A designed minibinder for a fungal cytochrome b5 heme-binding domain-containing protein

The target is a cytochrome b5 heme-binding domain-containing protein from Fungi, and the binder is a 69-residue minibinder.

Target sequence: MLWQTYTPAELSRFDGSSEQDKRILMGVQGRVFDVTASAGFYGPGGPYENFAGRDASRGLALQSFDADVLTPTDQPLDTLQDLTQAQKENLQGWLEMYANKYTECGEIRNPPLK

Starting binder sequence: MSEEKRKKIREEALKRAKKLDEEMAKAIAELRAKTDDKREIAQLAFKYGQKLMQLFAEERKLLEEVDKQ

Predicted complex (target, then binder):
Amino acid sequence: MLWQTYTPAELSRFDGSSEQDKRILMGVQGRVFDVTASAGFYGPGGPYENFAGRDASRGLALQSFDADVLTPTDQPLDTLQDLTQAQKENLQGWLEMYANKYTECGEIRNPPLK
Amino acid sequence: MSEEKRKKIREEALKRAKKLDEEMAKAIAELRAKTDDKREIAQLAFKYGQKLMQLFAEERKLLEEVDKQ
Repeated sequence: MLWQTYTPAELSRFDGSSEQDKRILMGVQGRVFDVTASAGFYGPGGPYENFAGRDASRGLALQSFDADVLTPTDQPLDTLQDLTQAQKENLQGWLEMYANKYTECGEIRNPPLK
Repeated sequence: MSEEKRKKIREEALKRAKKLDEEMAKAIAELRAKTDDKREIAQLAFKYGQKLMQLFAEERKLLEEVDKQ
């Protein structure tokens, strides 16, 4: 897989729902991971499906899969400035898990300003 | 020799992570047969995520020991 920089909108296409491209990508604290090997969890109908193709940082920090902790893909990335120290540490633990378990394949960044 | 030990440690951790994923899938399927409560299912999924974090923390310790010789 080629390393790429993704906007939130570009990343959102990789949610496992395409018949032609089954890849599932996920953003964690600016880094993008290929979680396709775990499609049973991240794919449509799976318990983690809300994170597929999304920046999962806040959800992981707060330990919530609710859709309302996810920033809409047409909005700037969540700055995470309001996280408590414990939530920041929790997010770092998740990031380490993703970095060990999955292939990192890019970064997620805001699109250029208009 | 050290590179072969590190490779084996990483391969074993990934095998254990796969088994843990299989356990989670079974546990979630059993829970979904009993409840539609998305919060309960999410809690179970996060519990297995904590187990994965512990597994990779253990891997890091083993790799650090190999680097010390």

The structures are modelled, and every effect on binding reported below rests on a computed score for the interface, not on a laboratory measurement.

The first variant carried R39→K + M53→V, both in the binder's second helix. In the starting design, the template here, R39 formed a salt bridge with target D66, and M53 lay against target G93, W94 and M97. The pair is predicted to be advantageous, so K39 and V53 entered the template. K39 had no lasting contact with the target, while V53 kept G93 and W94 but not M97. The salt bridge was evidently dispensable in this pairing, and the compact, hydrophobic valine may suit the surface beside G93 and W94.

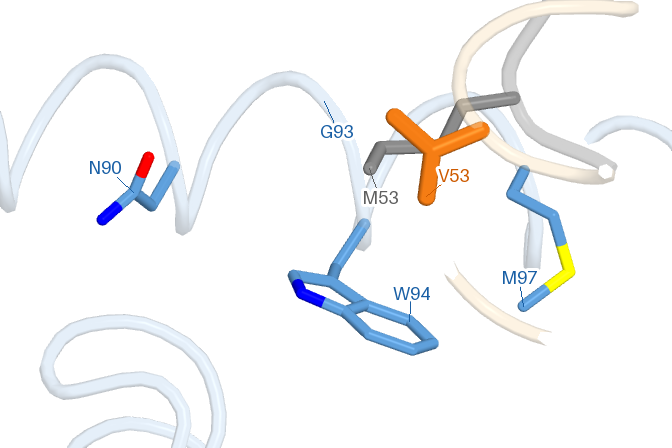
Close-up of M53→V with target N90, G93, W94 and M97; the old side chain is gray, the new one orange and the target's residues blue. Here and below, any dashes link polar atoms that lie close in one sampled model; a bond that most other predictions lack is treated as absent in the text.

Next came A45→W + F56→M, also in the second helix. A45 touched target P47 and Y48 and made a hydrogen bond to Y48 through its own backbone; F56 rested on target M97 and N100. The predicted loss was large, and the template stayed unchanged. The model no longer gave a reliable placement for the complex, so no new contacts can be read. Tryptophan is far larger than alanine and may not fit so close to the target, though the F56 edit could also have contributed.

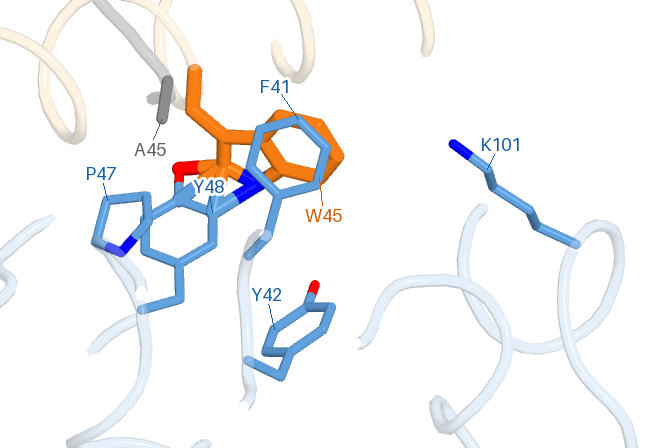
Close-up of A45→W with target F41, Y42, P47, Y48 and K101.

The third variant, F46→V + F56→L, changed two aromatic residues of the second helix. F46 covered target Q63, F65 and W94, and F56 again sat on M97 and N100. Computed binding went down sharply, and both phenylalanines were kept. Here too the predicted complex lacked a dependable arrangement. Both replacements are smaller and lack an aromatic ring, so lost contact area is a plausible cause, but the two effects cannot be separated.

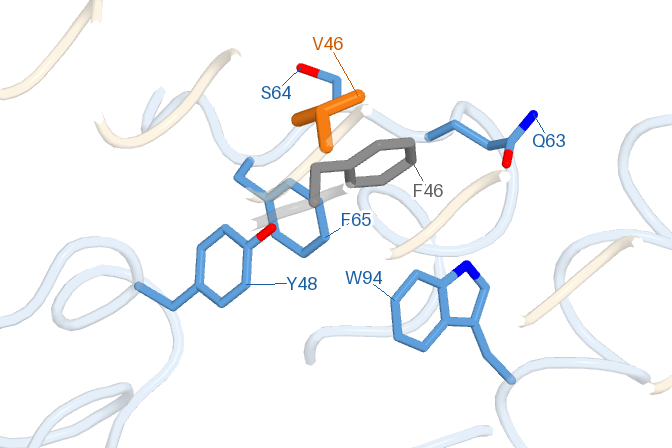
Close-up of F46→V with target Y48, Q63, S64, F65 and W94.

M24→E + F46→M followed, one edit in each helix. M24 touched target F41 from the first helix, and F46 covered Q63, F65 and W94 from the second. Predicted binding was stronger, and both edits were carried forward. E24 stayed against F41 and added a hydrogen bond to target Y48; M46 kept the earlier contacts and reached S64 as well, while A45 now touched F65. Methionine is long and flexible, which may let it follow this surface, but the gain belongs to the pair.

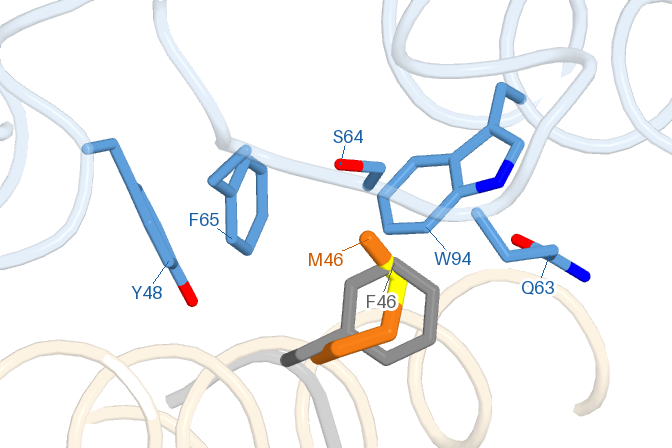
Close-up of F46→M with target Y48, Q63, S64, F65 and W94.

The next variant joined D21→Y in the first helix to E59→I in the second. D21 lay against target F41 and formed a salt bridge with K101, while E59 made only marginal contact with target N100. The combination is predicted to be severely damaging, and the template was retained. The model offered no trustworthy pose. Tyrosine cannot replace aspartate's negative charge opposite K101, a likely part of the loss, although E59→I was not tested separately.

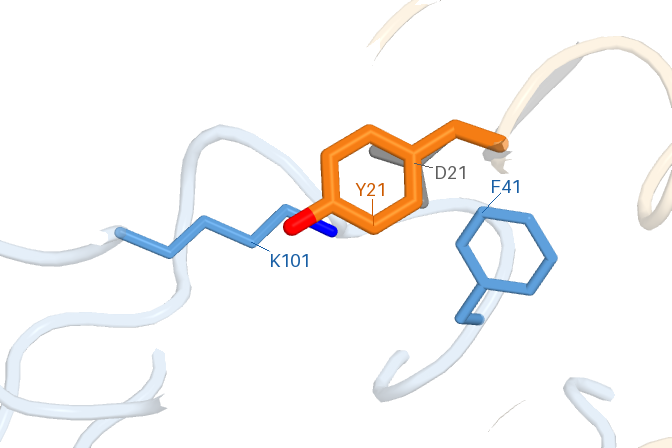
Close-up of D21→Y, with the variant laid onto the earlier design's pose, beside target F41 and K101.

E59→Q was then tried alone. The glutamate, near the end of the interface on the second helix, still had little more than a glancing contact with target N100. Predicted affinity was higher, and Q59 joined the template. The new side chain formed a hydrogen bond to N100, and I28, in the first helix, now touched target P47. Glutamine is neutral and polar, a reasonable partner for asparagine, and because this was a single edit the predicted gain can be assigned to it.

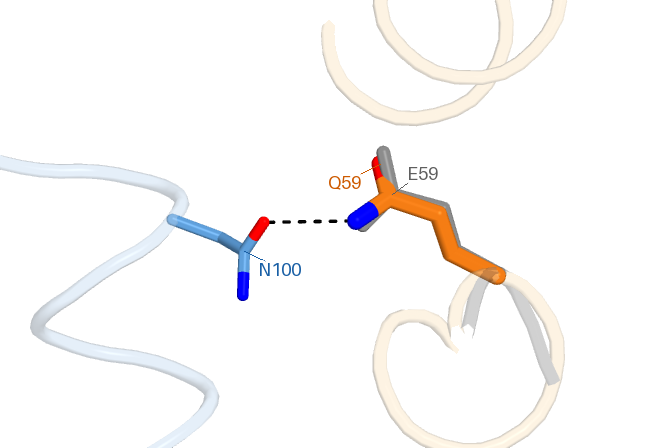
Close-up of E59→Q with target N100.

Another single edit, R32→K, addressed the end of the first helix. The R32 side chain made a hydrogen bond to the backbone of target G45. The edit is predicted to be tolerated, with essentially no change, and R32 remained in the template. K32 made the same hydrogen bond. Both side chains are long and positively charged, which probably explains why they were interchangeable here.

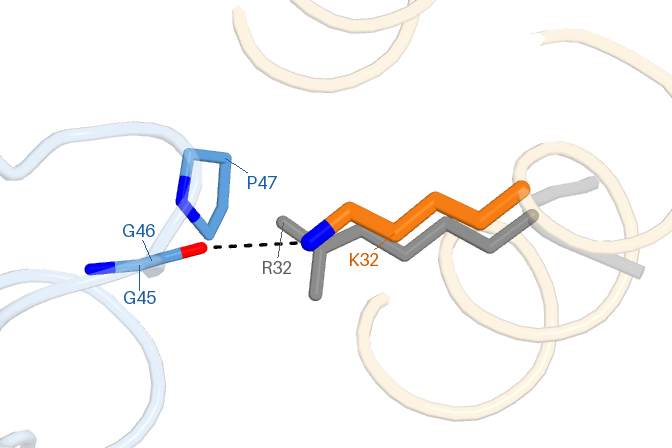
Close-up of R32→K with target G45, G46 and P47.

V53→P + Q59→M returned to two positions already edited in the second helix. V53 touched target G93 and W94, and Q59 held its hydrogen bond to N100. A large predicted loss followed, so V53 and Q59 stayed. P53 still met G93 and W94, and M59 rested on N100 without the hydrogen bond; Q50 gained a hydrogen bond to target Q63 and L52 touched M97, but F56 lost K101. Proline fits poorly in the middle of a helix, which may matter more than the contact list suggests.

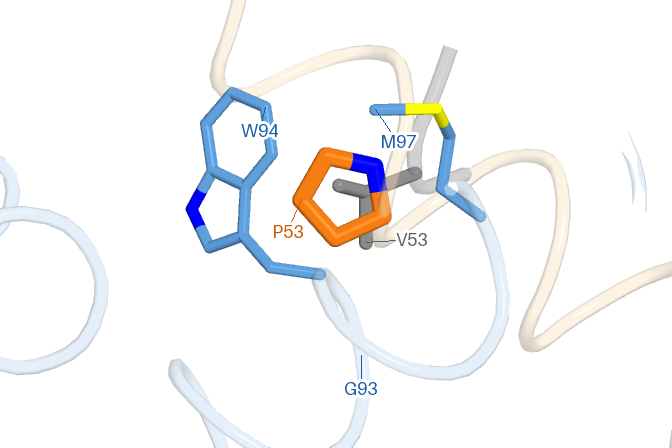
Close-up of V53→P with target G93, W94 and M97.

L14→K + E24→M altered the first helix. L14 only brushed target N100 and K101, whereas E24 lay on F41 and made a hydrogen bond to target Y48. Computed binding was about level with the template, which was not changed. K14 had no stable contact; M24 touched both F41 and Y48, and L52 gained M97. Hydrophobic contact from methionine may have made up for the lost hydrogen bond.

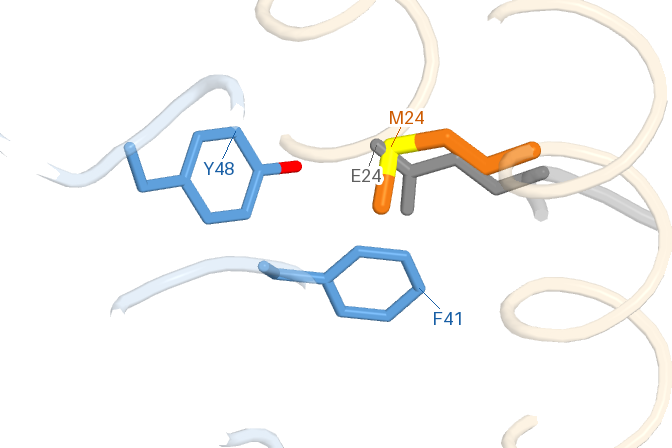
Close-up of E24→M with target F41 and Y48.

In L14→E + L52→W, the same peripheral leucine was edited along with one in the second helix. L14 and L52 both made slight contacts, the first with target N100 and K101, the second with M97 and K101. Predicted binding was much weaker, and both leucines were kept. W52 rested on M97 and K101, but D21 lost F41 and its salt bridge with K101, and Q59 lost its hydrogen bond to N100. The bulky tryptophan may have displaced these neighbors; new contact at one position did not offset the losses.

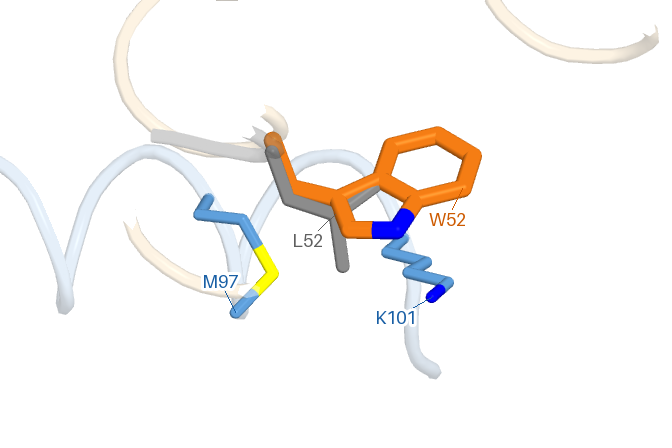
Close-up of L52→W with target M97 and K101.

A42→G + Q50→R probed two lightly engaged positions in the second helix. A42 grazed target F65, and Q50 grazed Q63 and W94. The pair was tolerated in the prediction, with no meaningful shift, and the template stood. G42 behaved much as A42 had; R50 lay on Q63 and formed a hydrogen bond to it, while A45 lost P47. A gain of polar contact in one place and a loss of contact in another may have roughly balanced.

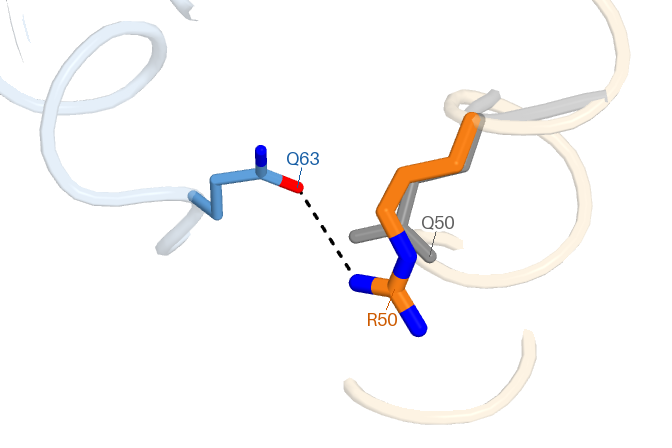
Close-up of Q50→R with target Q63.

The next pair, I41→V + R60→Y, sat toward opposite ends of the second helix. I41 had a slight contact with target P47, and R60 both lay against target E96 and formed a salt bridge with it. Predicted affinity was lower, a plain loss, and neither edit was adopted. V41 kept the slight contact with P47, but Y60 had no steady partner on the target. Losing the positive charge opposite E96 is the likelier cause, though the edits came together.

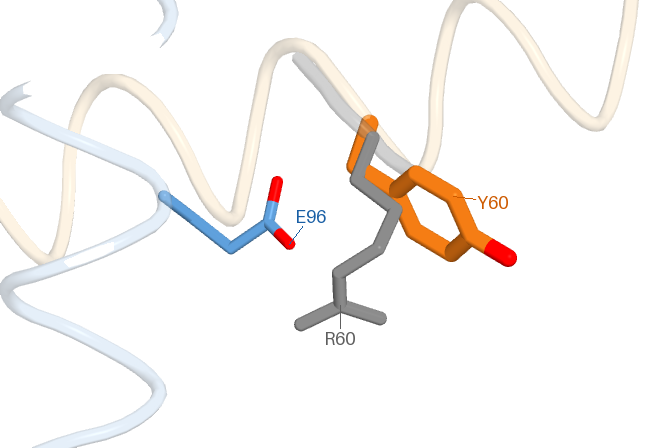
Close-up of R60→Y with target E96.

R32→Y + G49→E combined an edit in each helix. R32 held the backbone of target G45, and G49 just met target Y48 and W94. The result was a large predicted loss, leaving R32 and G49 in place. Y32 still made the hydrogen bond to G45, E49 pressed on Y48 and W94, and Q50 gained a hydrogen bond to Q63, but I28 lost P47. Glycine has no side chain, so a larger residue may crowd this spot; the contacts alone do not settle the matter.

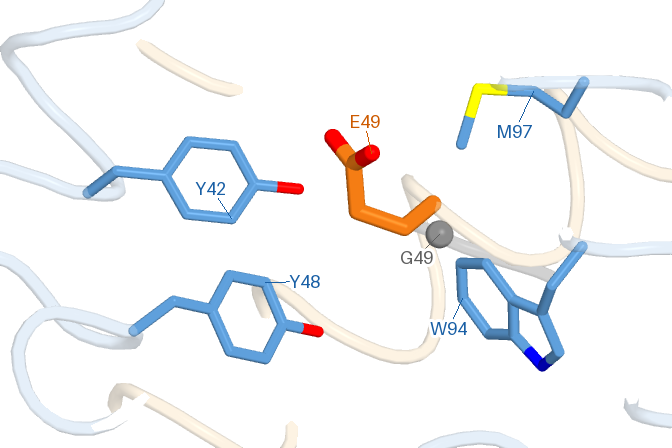
Close-up of G49→E with target Y42, Y48, W94 and M97.

M46→H + G49→V then changed two nearby residues of the second helix. M46 covered target Q63, S64, F65 and W94, while G49 had its slight contacts with Y48 and W94. The pair is predicted to be strongly damaging, and the template was unchanged. H46 made a hydrogen bond to Q63 and kept F65 and W94 but lost S64; V49 lay on Y48 and W94. Added bulk at position 49 may again be unfavorable, since the surviving contacts do not otherwise explain so large a drop.

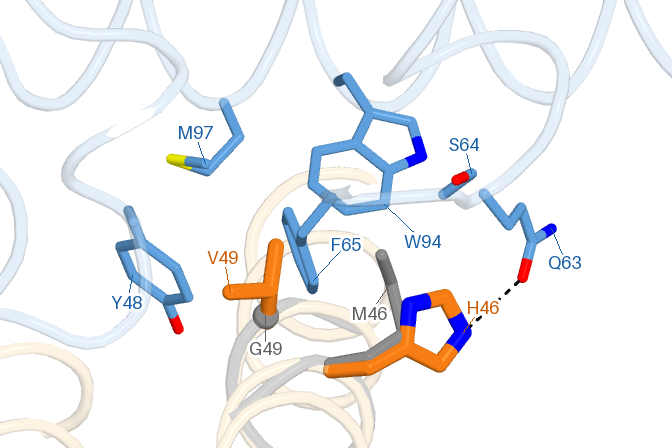
Close-up of M46→H and G49→V with target Y48, Q63, S64, F65, W94 and M97.

With M46→T + L52→Y, position 46 was tested again. M46 still spanned Q63, S64, F65 and W94, and L52 made marginal contact with M97 and K101. Computed binding fell steeply, so M46 and L52 remained. T46 touched only Q63, while Y52 rested on M97. Threonine is shorter than methionine and more polar, which fits the loss of contact with F65 and W94, although Y52 may share the blame.

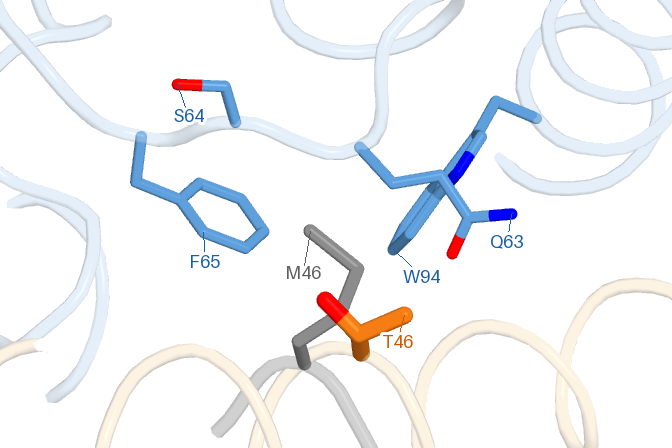
Close-up of M46→T with target Q63, S64, F65 and W94.

M1→S + A17→S changed the binder's first residue, in a loop, and a residue of the first helix. Neither M1 nor A17 had a steady contact with the target. The pair brought a predicted gain, and both serines entered the template. S1 remained without contact, but S17 touched target K101 and made a hydrogen bond to it. That small polar contact is the more plausible source of the gain, though S17 was not tested alone.

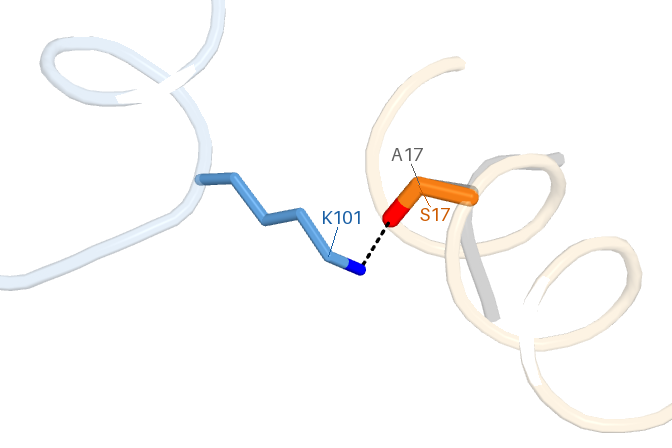
Close-up of A17→S with target K101.

E24→W was tested on its own. E24 lay on target F41 and made a hydrogen bond to target Y48. The change was predicted to be neutral, so E24 was kept. W24 barely met F41; A25 and the binder's own Y48 moved onto F41, and that tyrosine also touched target Y48. Against this, D21 lost F41, I28 lost P47 and A45 lost F65. The rearranged contacts may have roughly compensated for one another.

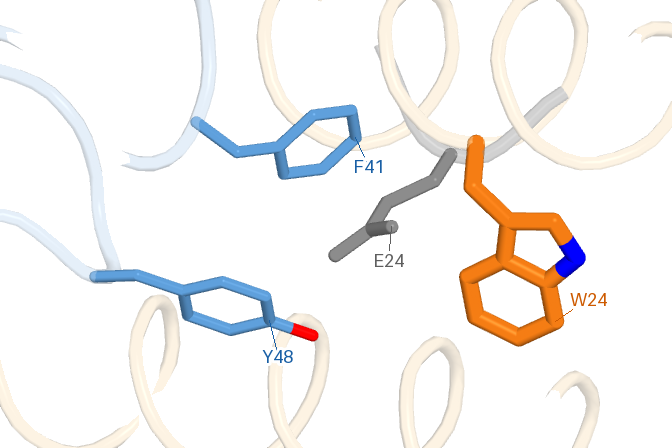
Close-up of E24→W with target F41 and Y48.

The best design overall is therefore the template that gained S1 and S17, which also carries E24, K39, M46, V53 and Q59. Its predicted binding is far stronger than that of the starting design, and its modelled interface is confident.

Final binder sequence: SSEEKRKKIREEALKRSKKLDEEEAKAIAELRAKTDDKKEIAQLAMKYGQKLVQLFAEQRKLLEEVDKQ

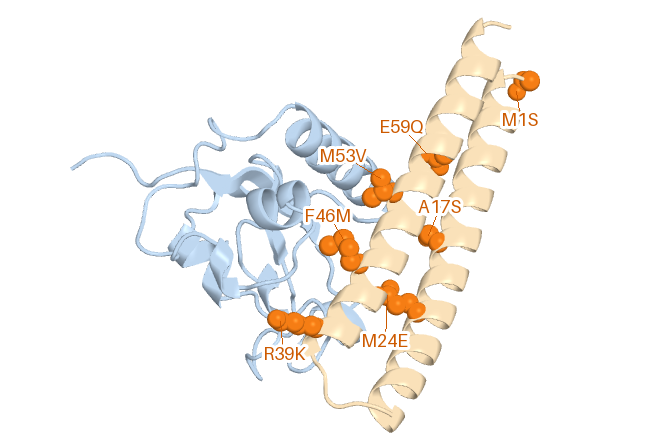
The whole final complex, with the target pale blue, the binder pale orange and the side chains that differ from the start shown as orange spheres.

Taken together, the predictions favor a binder whose second helix presents a long, flexible hydrophobic side chain at position 46 to target Q63, S64, F65 and W94. Methionine served there, whereas valine, threonine and histidine all appeared in strongly damaging pairs. Position 53 favors compact valine beside G93 and W94, and proline should be avoided. Keeping phenylalanine at 56, against M97, N100 and K101, is the safer choice, as is keeping small residues at 45 and 49, near target Y48; these lessons come from paired edits and remain provisional.

Around that core, the predictions favor matched polar partners: a negative charge at D21 for K101, a positive one at R60 for E96, and glutamine at 59 for N100, the last supported by a single edit. Serine at 17 probably helps at K101. At 32, arginine or lysine can serve the backbone of G45, while position 24 accepts glutamate, methionine or tryptophan. What to avoid is bulk in tight places, loss of charge opposite K101 or E96, and the assumption that an added contact must raise predicted affinity.